Editing a minibinder against profilin

The target is profilin from Entamoeba invadens.

Target sequence: MAWEQYVDSFLLGCEKGNGGAIVGYDGLVWSCFSNANFGLTQEEAKTLAKSAAGNIENLKTVDLIVGGKKFEITHVDTEKNCATAKHEDGGLSMYKTKKTLVIGFYANNNTTPEQNAEATYHCAKYMLDLDY

Starting binder sequence: GKEEEEKKLRKQVEQQYKNNAEVYKDYGVNSADELFEKVKEMAKSEEVRKEMAKVEGDPVLFMMFLPPLVIKYLQ

Here is the predicted structure of the unmutated complex.
């Protein structure tokens, strides 16, 4: 898979309505971008990362606020260290690395939950392979 | 050239400072200009150059890893 596709698809928000963040469990923002349709704020991303720091299941116990909207957890996988959530017009995937929570989201576009989860996973796997 | 690369780096560092100002202030960095000078100092270190090699000089990927590298350098 071409490296540029990861950068374009996830980190730089190439699909309209997509966004993402990479945030350390300590609250350090490595990357955070939003799009015109749906804005993940830095404070929202920090909250999600700090909540997930010890265990991905902790996300079940907090309000998942993205772009000022509450998302509902749809799945948590402790073996893969990931979780997904949905809101009426979009969704998000969250994947833990050694040092960060990788967050991918989409809204008001043709992105499927599976495509969002796959893009988020590929970013997280790249970081895990570099020991992050 | 080199002037264009420095302007691009400064703009990216300004955004990083804006994203993480509270953290950087806790480490004694009180402006984006101060952060930019620290990034230039850090870029000369052998330890940082080893981490940069992991991303094969890709400037987008480098900027993604910059915040944790800077924090490590400041400690």
């Amino acid at each position: 898979m071409a490296w540029e596709q990861y950068v374009d698809s996830f980190l730089l928000g190439c699909e309209k309505g997509n966004g993402g963040a990479i945030v350390g469990y300590d609250g350090l923002v490595w990357s955070c971008f939003s799009n015109a349709n749906f804005g993940l704020t830095q404070e929202e991303a920090k909250t999600l990362a700090k909540s997930a720091a010890g265990n991905i299941e902790n996300l079940k116990t907090v309000d998942l606020i993205v772009g000022g909207k509450k998302f509902e957890i749809t799945h948590v996988d402790t073996e893969k260290n990931c979780a997904t959530a949905k809101h009426e017009d979009g969704g998000l995937s969250m994947y833990k690395t050694k040092k960060t929570l990788v967050i991918g989201f989409y809204a008001n576009n043709n992105t499927t939950p599976e495509q969002n989860a796959e893009a988020t996973y590929h970013c997280a796997k790249y970081m895990l392979d570099l020991d992050y | 050239g080199k002037e264009e690369e420095e302007k691009k780096l400064r703009k990216q560092v300004e955004q990083q400072y804006k994203n993480n100002a509270e953290v950087y202030k806790d480490y004694g960095v009180n402006s984006a200009d101060e952060l930019f000078e620290k990034v230039k100092e850090m870029a000369k270190s052998e330890e940082v150059r080893k981490e940069m090699a992991k991303v094969e000089g890709d400037p987008v990927l480098f900027m993604m890893f910059l915040p944790p590298l800077v924090i490590k350098y400041l400690q």

Every structure and binding outcome here is computed, and nothing has been measured.

Problem. What do the binder edits N19I, N20K and V23M do to predicted affinity?

Solution. They reduce it, leaving no reliable pose. In the parent, the best design so far, first-helix N19 hydrogen-bonds to target Q42, N20 bonds to the backbone of target V29, and V23 grazes target L28. Losing the asparagine amides may explain the drop.

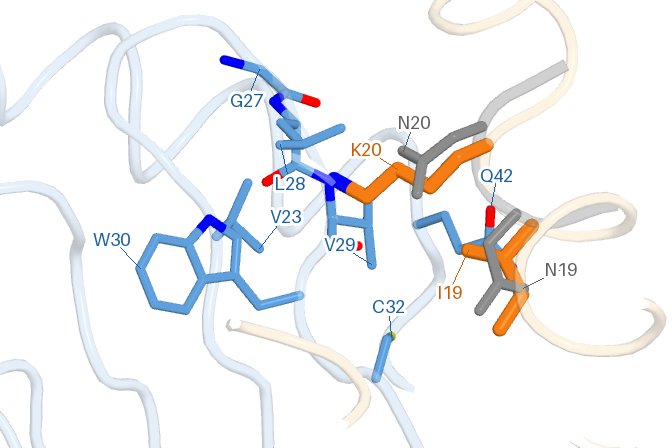
N19I and N20K, overlaid on the parent pose near target L28, V29 and Q42, with old side chains gray, new ones orange and target residues blue. Only one of the repeated predictions is pictured each time, with dashes for its possible hydrogen bonds; the discussion ignores those that don't recur across predictions.

Problem. Could N20E and L61F cost the binder some of its modelled grip?

Solution. Yes, it loosens greatly, and the placement becomes uncertain. Glutamate cannot donate N20's backbone hydrogen bond, and phenylalanine may fit poorly where fourth-helix L61 meets target W3 and Y126.

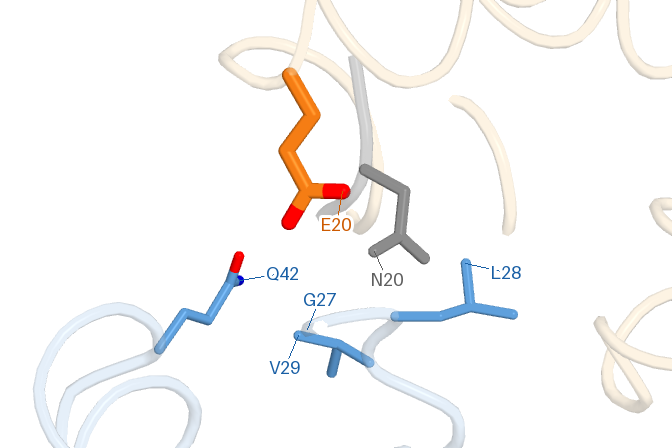
N20E, overlaid on the parent pose near target L28 and V29.

Problem. Are V23W, V55M and P67F predicted to benefit engagement?

Solution. No, they are strongly detrimental, with no dependable pose. Binder V23 and P67 lie by target L28, while V55 brushes target Y126 and L130. Each edit adds bulk, possibly crowding the interface.

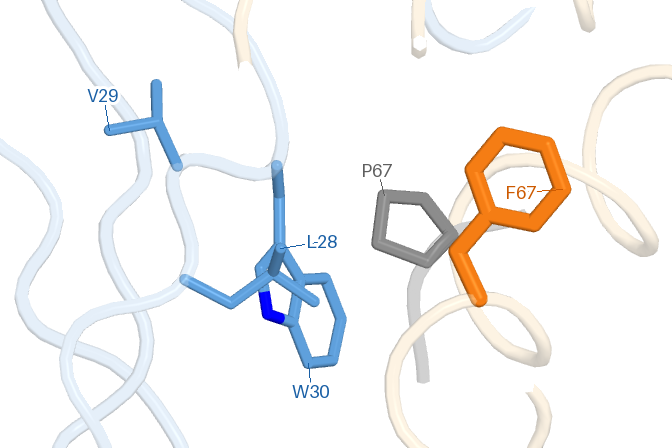
P67F near target L28, V29 and W30.

Problem. What would you expect K8E and K11E to do to binding strength?

Solution. Probably strengthen it, and this variant becomes the parent. Neither first-helix position touches the target steadily before or after, so contacts do not explain the gain. The more negative charge might contribute.

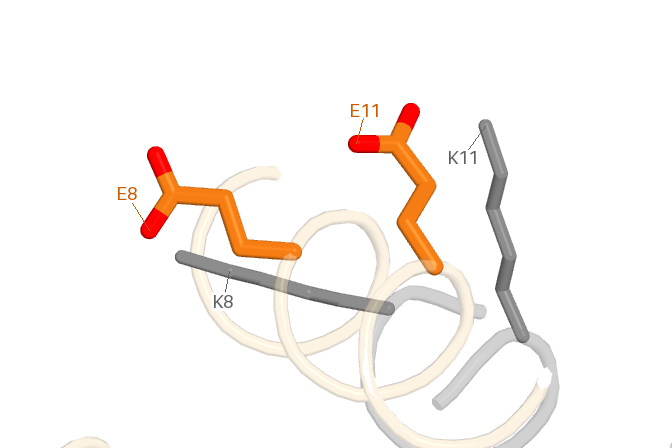
K8E and K11E, with no target residue close enough to draw.

Problem. What do E47K, M64L and F65A do to predicted affinity?

Solution. They raise it greatly, and all are carried forward. Loop position 47 stays clear of the target. In the fourth helix, L64 keeps methionine's contact with target I22 and adds W3. F65 lay against target W30, M127, L130 and Y132, whereas A65 keeps only Y132.

The pose shifts: binder E51 loses its hydrogen bond to target Y132, but V55 now meets that ring, while V60 rests on target Y126 and D58 hydrogen-bonds to it. Removing the bulky phenylalanine may permit this reseating, though no edit is tested alone.

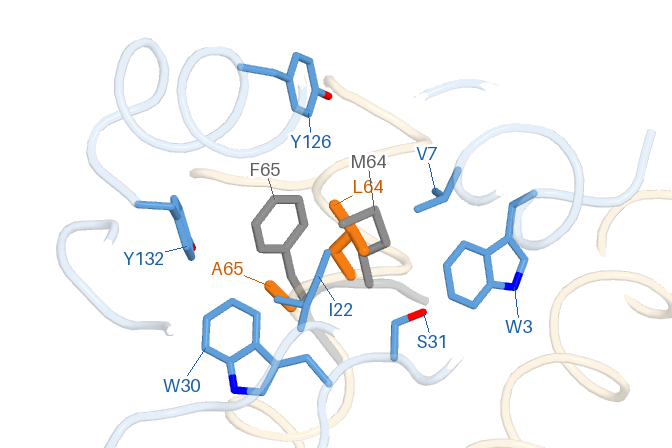
M64L and F65A near target W3, I22, W30 and Y132.

Problem. Could E11D, V23L and M63F weaken the modelled grip?

Solution. Yes, sharply, and no convincing pose remains. Binder E11 and V23 only skim target A2 and L28 respectively, while M63 leans on target W3. A rigid ring may fit there less well than flexible methionine.

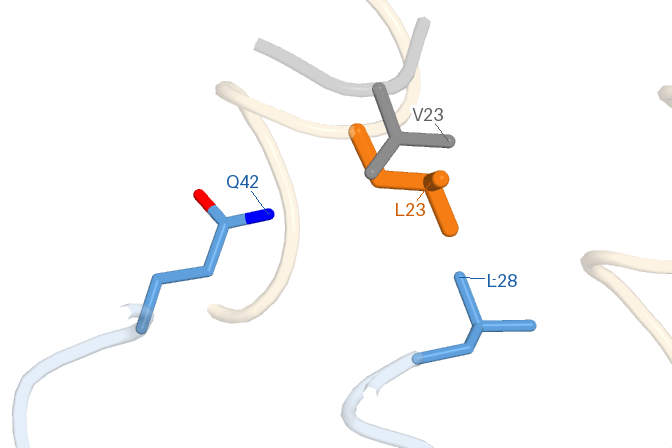
V23L, overlaid on the parent pose near target L28 and Q42.

Problem. Do predictions show L61A, L64M and P67G helping engagement?

Solution. No, they harm it severely, leaving the pose unresolved. Binder L61 covers target L130 and Y132, L64 meets W3 and I22, and P67 meets L28. Alanine and glycine remove nonpolar surface, and glycine may also loosen the helix.

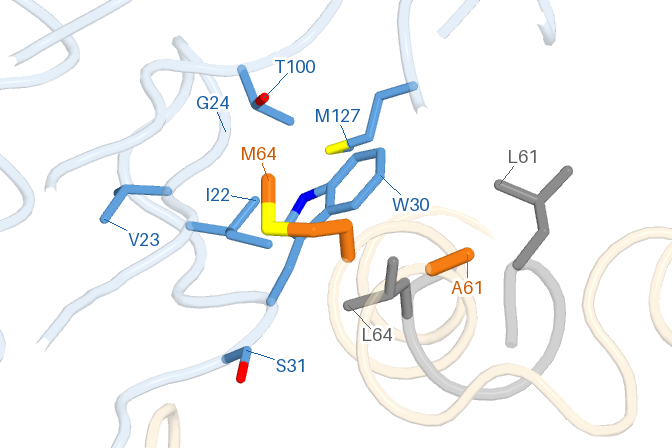
L64M and L61A, overlaid on the parent pose near target I22, W30 and M127.

Problem. How would you expect E11A, A21P and P67K to affect binding strength?

Solution. They probably weaken it greatly, and no trustworthy pose emerges. Binder E11 has little target contact and A21 nothing steady, but proline could disrupt the first helix. Lysine also brings a charge to P67's nonpolar contact with target L28.

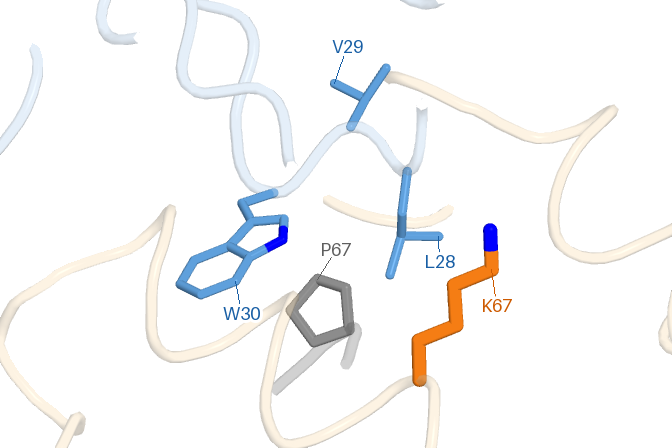
P67K, overlaid on the parent pose near target L28 and W30.

Problem. What happens to predicted affinity with D58F, V60M and P68W?

Solution. It falls steeply, with no settled placement. Phenylalanine cannot keep binder D58's hydrogen bond to target Y126. V60 sits against target Y6 and Y126, and P68 against L28 and W30, where larger replacements may not fit.

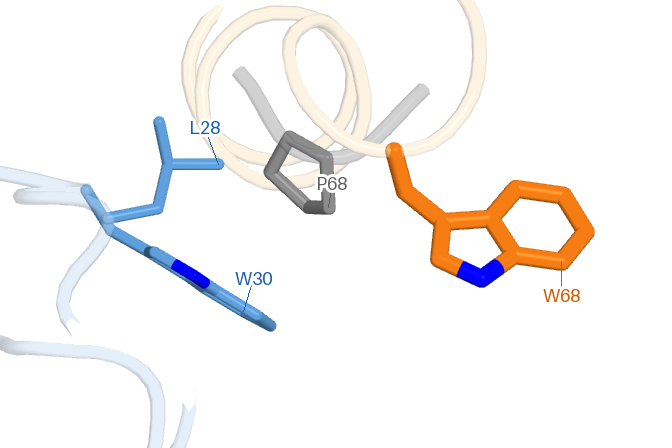
P68W, overlaid on the parent pose near target L28 and W30.

Problem. Could E8S, N20L and L64F cost the binder some modelled grip?

Solution. Yes, a great deal, and the pose is again uncertain. In this parent, E8 hydrogen-bonds to the backbone of target M1, which serine may not reach. Leucine cannot make N20's bond to target V29, and phenylalanine reshapes the contact with target W3 and I22.

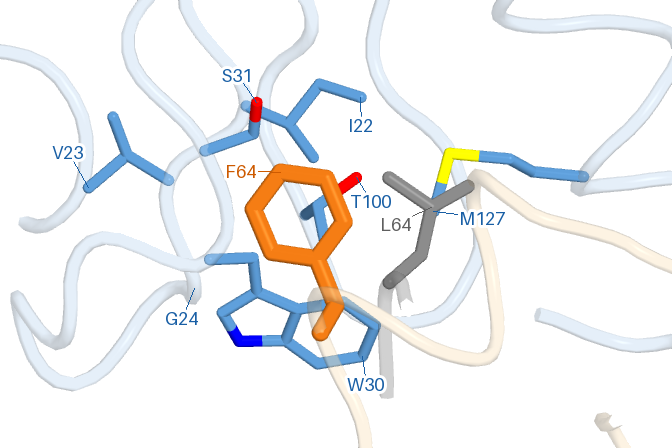
L64F, overlaid on the parent pose near target I22 and W30.

Problem. Can E11K, Q12L and N19T be expected to benefit engagement?

Solution. No, they are predicted to be very detrimental. T19 keeps asparagine's contact with target V29 and gains a hydrogen bond to Q42. However, position 12 loses target W3, and position 11 loses its light touch on A2 while turning positive again. These changes apparently outweigh the new bond.

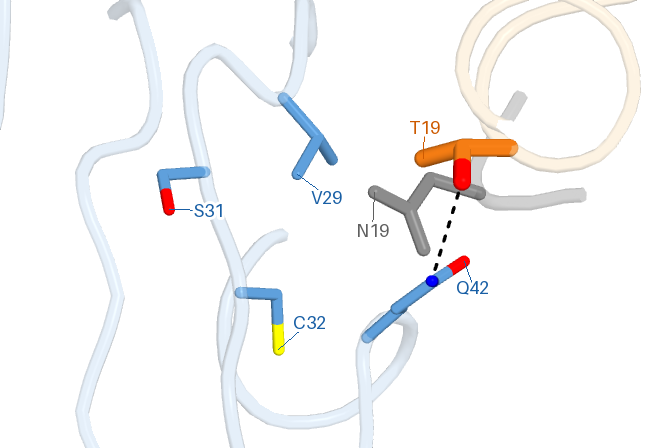
N19T near target V29 and Q42.

Problem. What would you expect from L64Y and A65L?

Solution. Probably weaker binding, in a shifted pose. Y64 leaves target W3 but reaches I22, F33 and their neighbours, hydrogen-bonding with S31 and the I103 backbone. L65 trades target Y132 for I22, C123, Y126 and M127. Meanwhile binder Q12, V55 and D58 lose their holds on target W3, Y132 and Y126 respectively, so the richer local packing seems to come at the surrounding interface's expense.

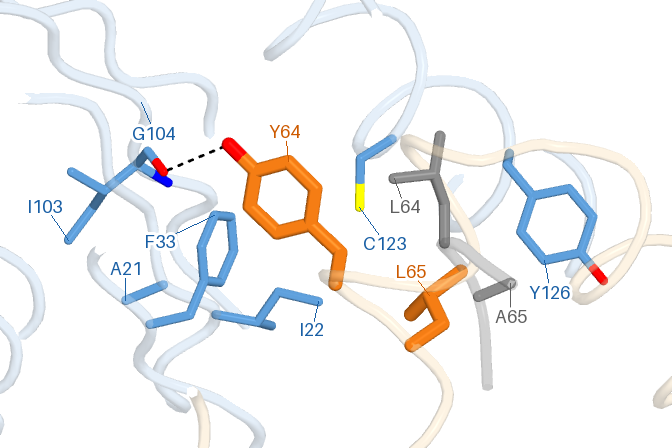
L64Y and A65L near target I22, F33 and Y126, with the parent overlaid on the new pose.

Problem. What do E4A, E8D and L64R do to computed affinity?

Solution. They reduce it heavily, leaving no credible pose. Binder E4 has no steady partner, but shortening E8 may break its bond to target M1. Arginine introduces charge where L64 meets the hydrophobic target residues W3 and I22.

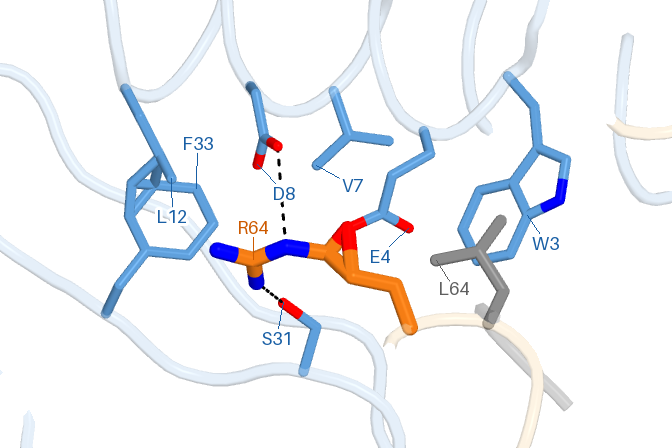
L64R near target W3, V7 and D8.

Problem. Could R49K, K54Y and I71V loosen the modelled grip?

Solution. No, it tightens, and this variant becomes the parent. In the third helix, K54 had no steady partner, whereas Y54 lies against target Y132 and hydrogen-bonds to the L130 backbone. Position 49 remains off the interface, and V71 keeps isoleucine's contact with target L28. The tyrosine is a plausible contributor, though it is not isolated.

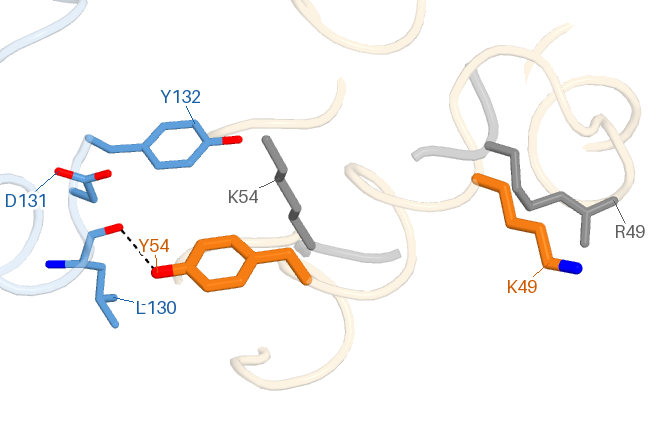
K54Y and R49K near target L130, D131 and Y132.

Problem. Are E22D, D26E and D58N predicted to improve engagement?

Solution. No, they are strongly detrimental, and the binder sits differently. First-helix positions 22 and 26 have no steady target contact either way. N58 loses aspartate's hydrogen bond to target Y126, perhaps because a neutral amide is a weaker acceptor than a carboxylate.

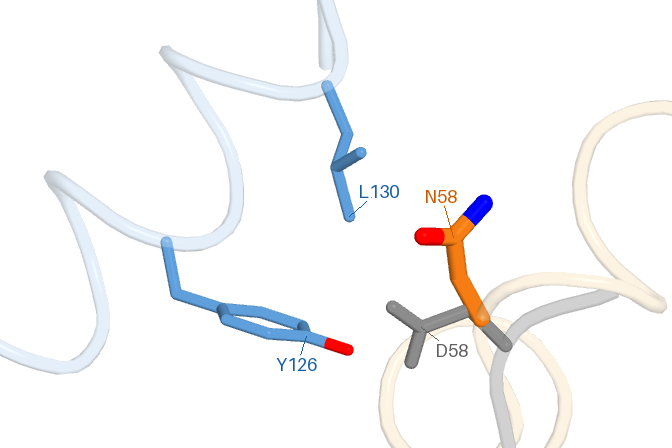
D58N near target Y126 and L130.

Problem. What would you expect E22D and D26E alone to do to binding strength?

Solution. Probably almost nothing, so the parent stays. Both residues remain acidic and off the interface, although binder L64 loses contact with target V7. This points to D58N as the cause of the previous step's predicted loss.

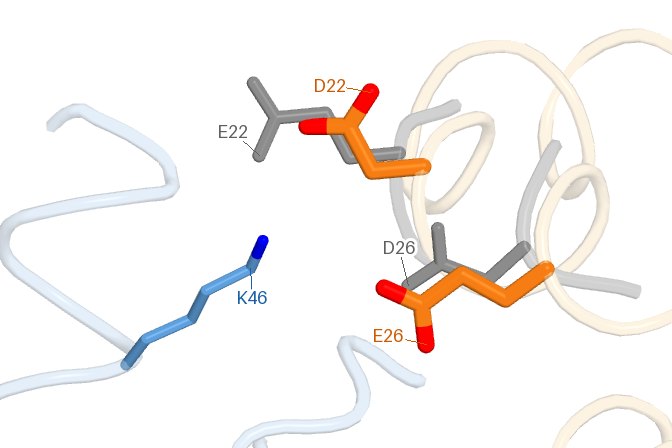
E22D and D26E near target K46.

The best design overall carries K8E, K11E, E47K, R49K, K54Y, M64L, F65A and I71V. It is predicted to bind far better than the starting binder, with a confidently modelled interface.

Final binder sequence: GKEEEEKELREQVEQQYKNNAEVYKDYGVNSADELFEKVKEMAKSEKVKKEMAYVEGDPVLFMLALPPLVVKYLQ

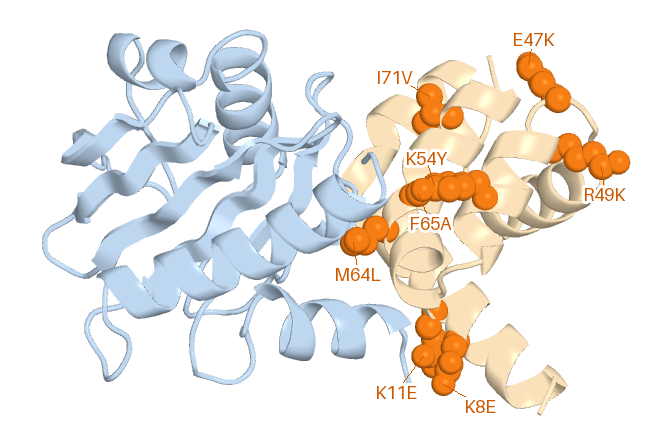
The final complex, with the target pale blue, the binder pale orange and side chains changed from the start as orange spheres.

The predictions favor a mostly nonpolar fourth helix with modest side chains. Binder P59 and M63 meet target W3, V60 meets Y6 and Y126, and L64 meets V7 and I22. Binder P67, P68 and V71, together with first-helix V23, cover target L28, and those prolines also reach W30. Target Y132 is met by binder V55, L61, a small A65 and an aromatic Y54.

Around this packing, the predictions favor specific hydrogen bonds. The best supported is from aspartate at binder position 58 to target Y126. Binder N20 bonds to the backbone of target V29, E8 to target M1 and W3, and Y54 to the backbone of target L130.

The predictions disfavor replacing D58 or N20, adding bulk at binder positions 23, 60, 63, 67 or 68, putting charge at 64 or 67, and trading the L64 and A65 pair for larger residues. Most of these warnings rest on combined edits, so they identify risks without settling each residue's share.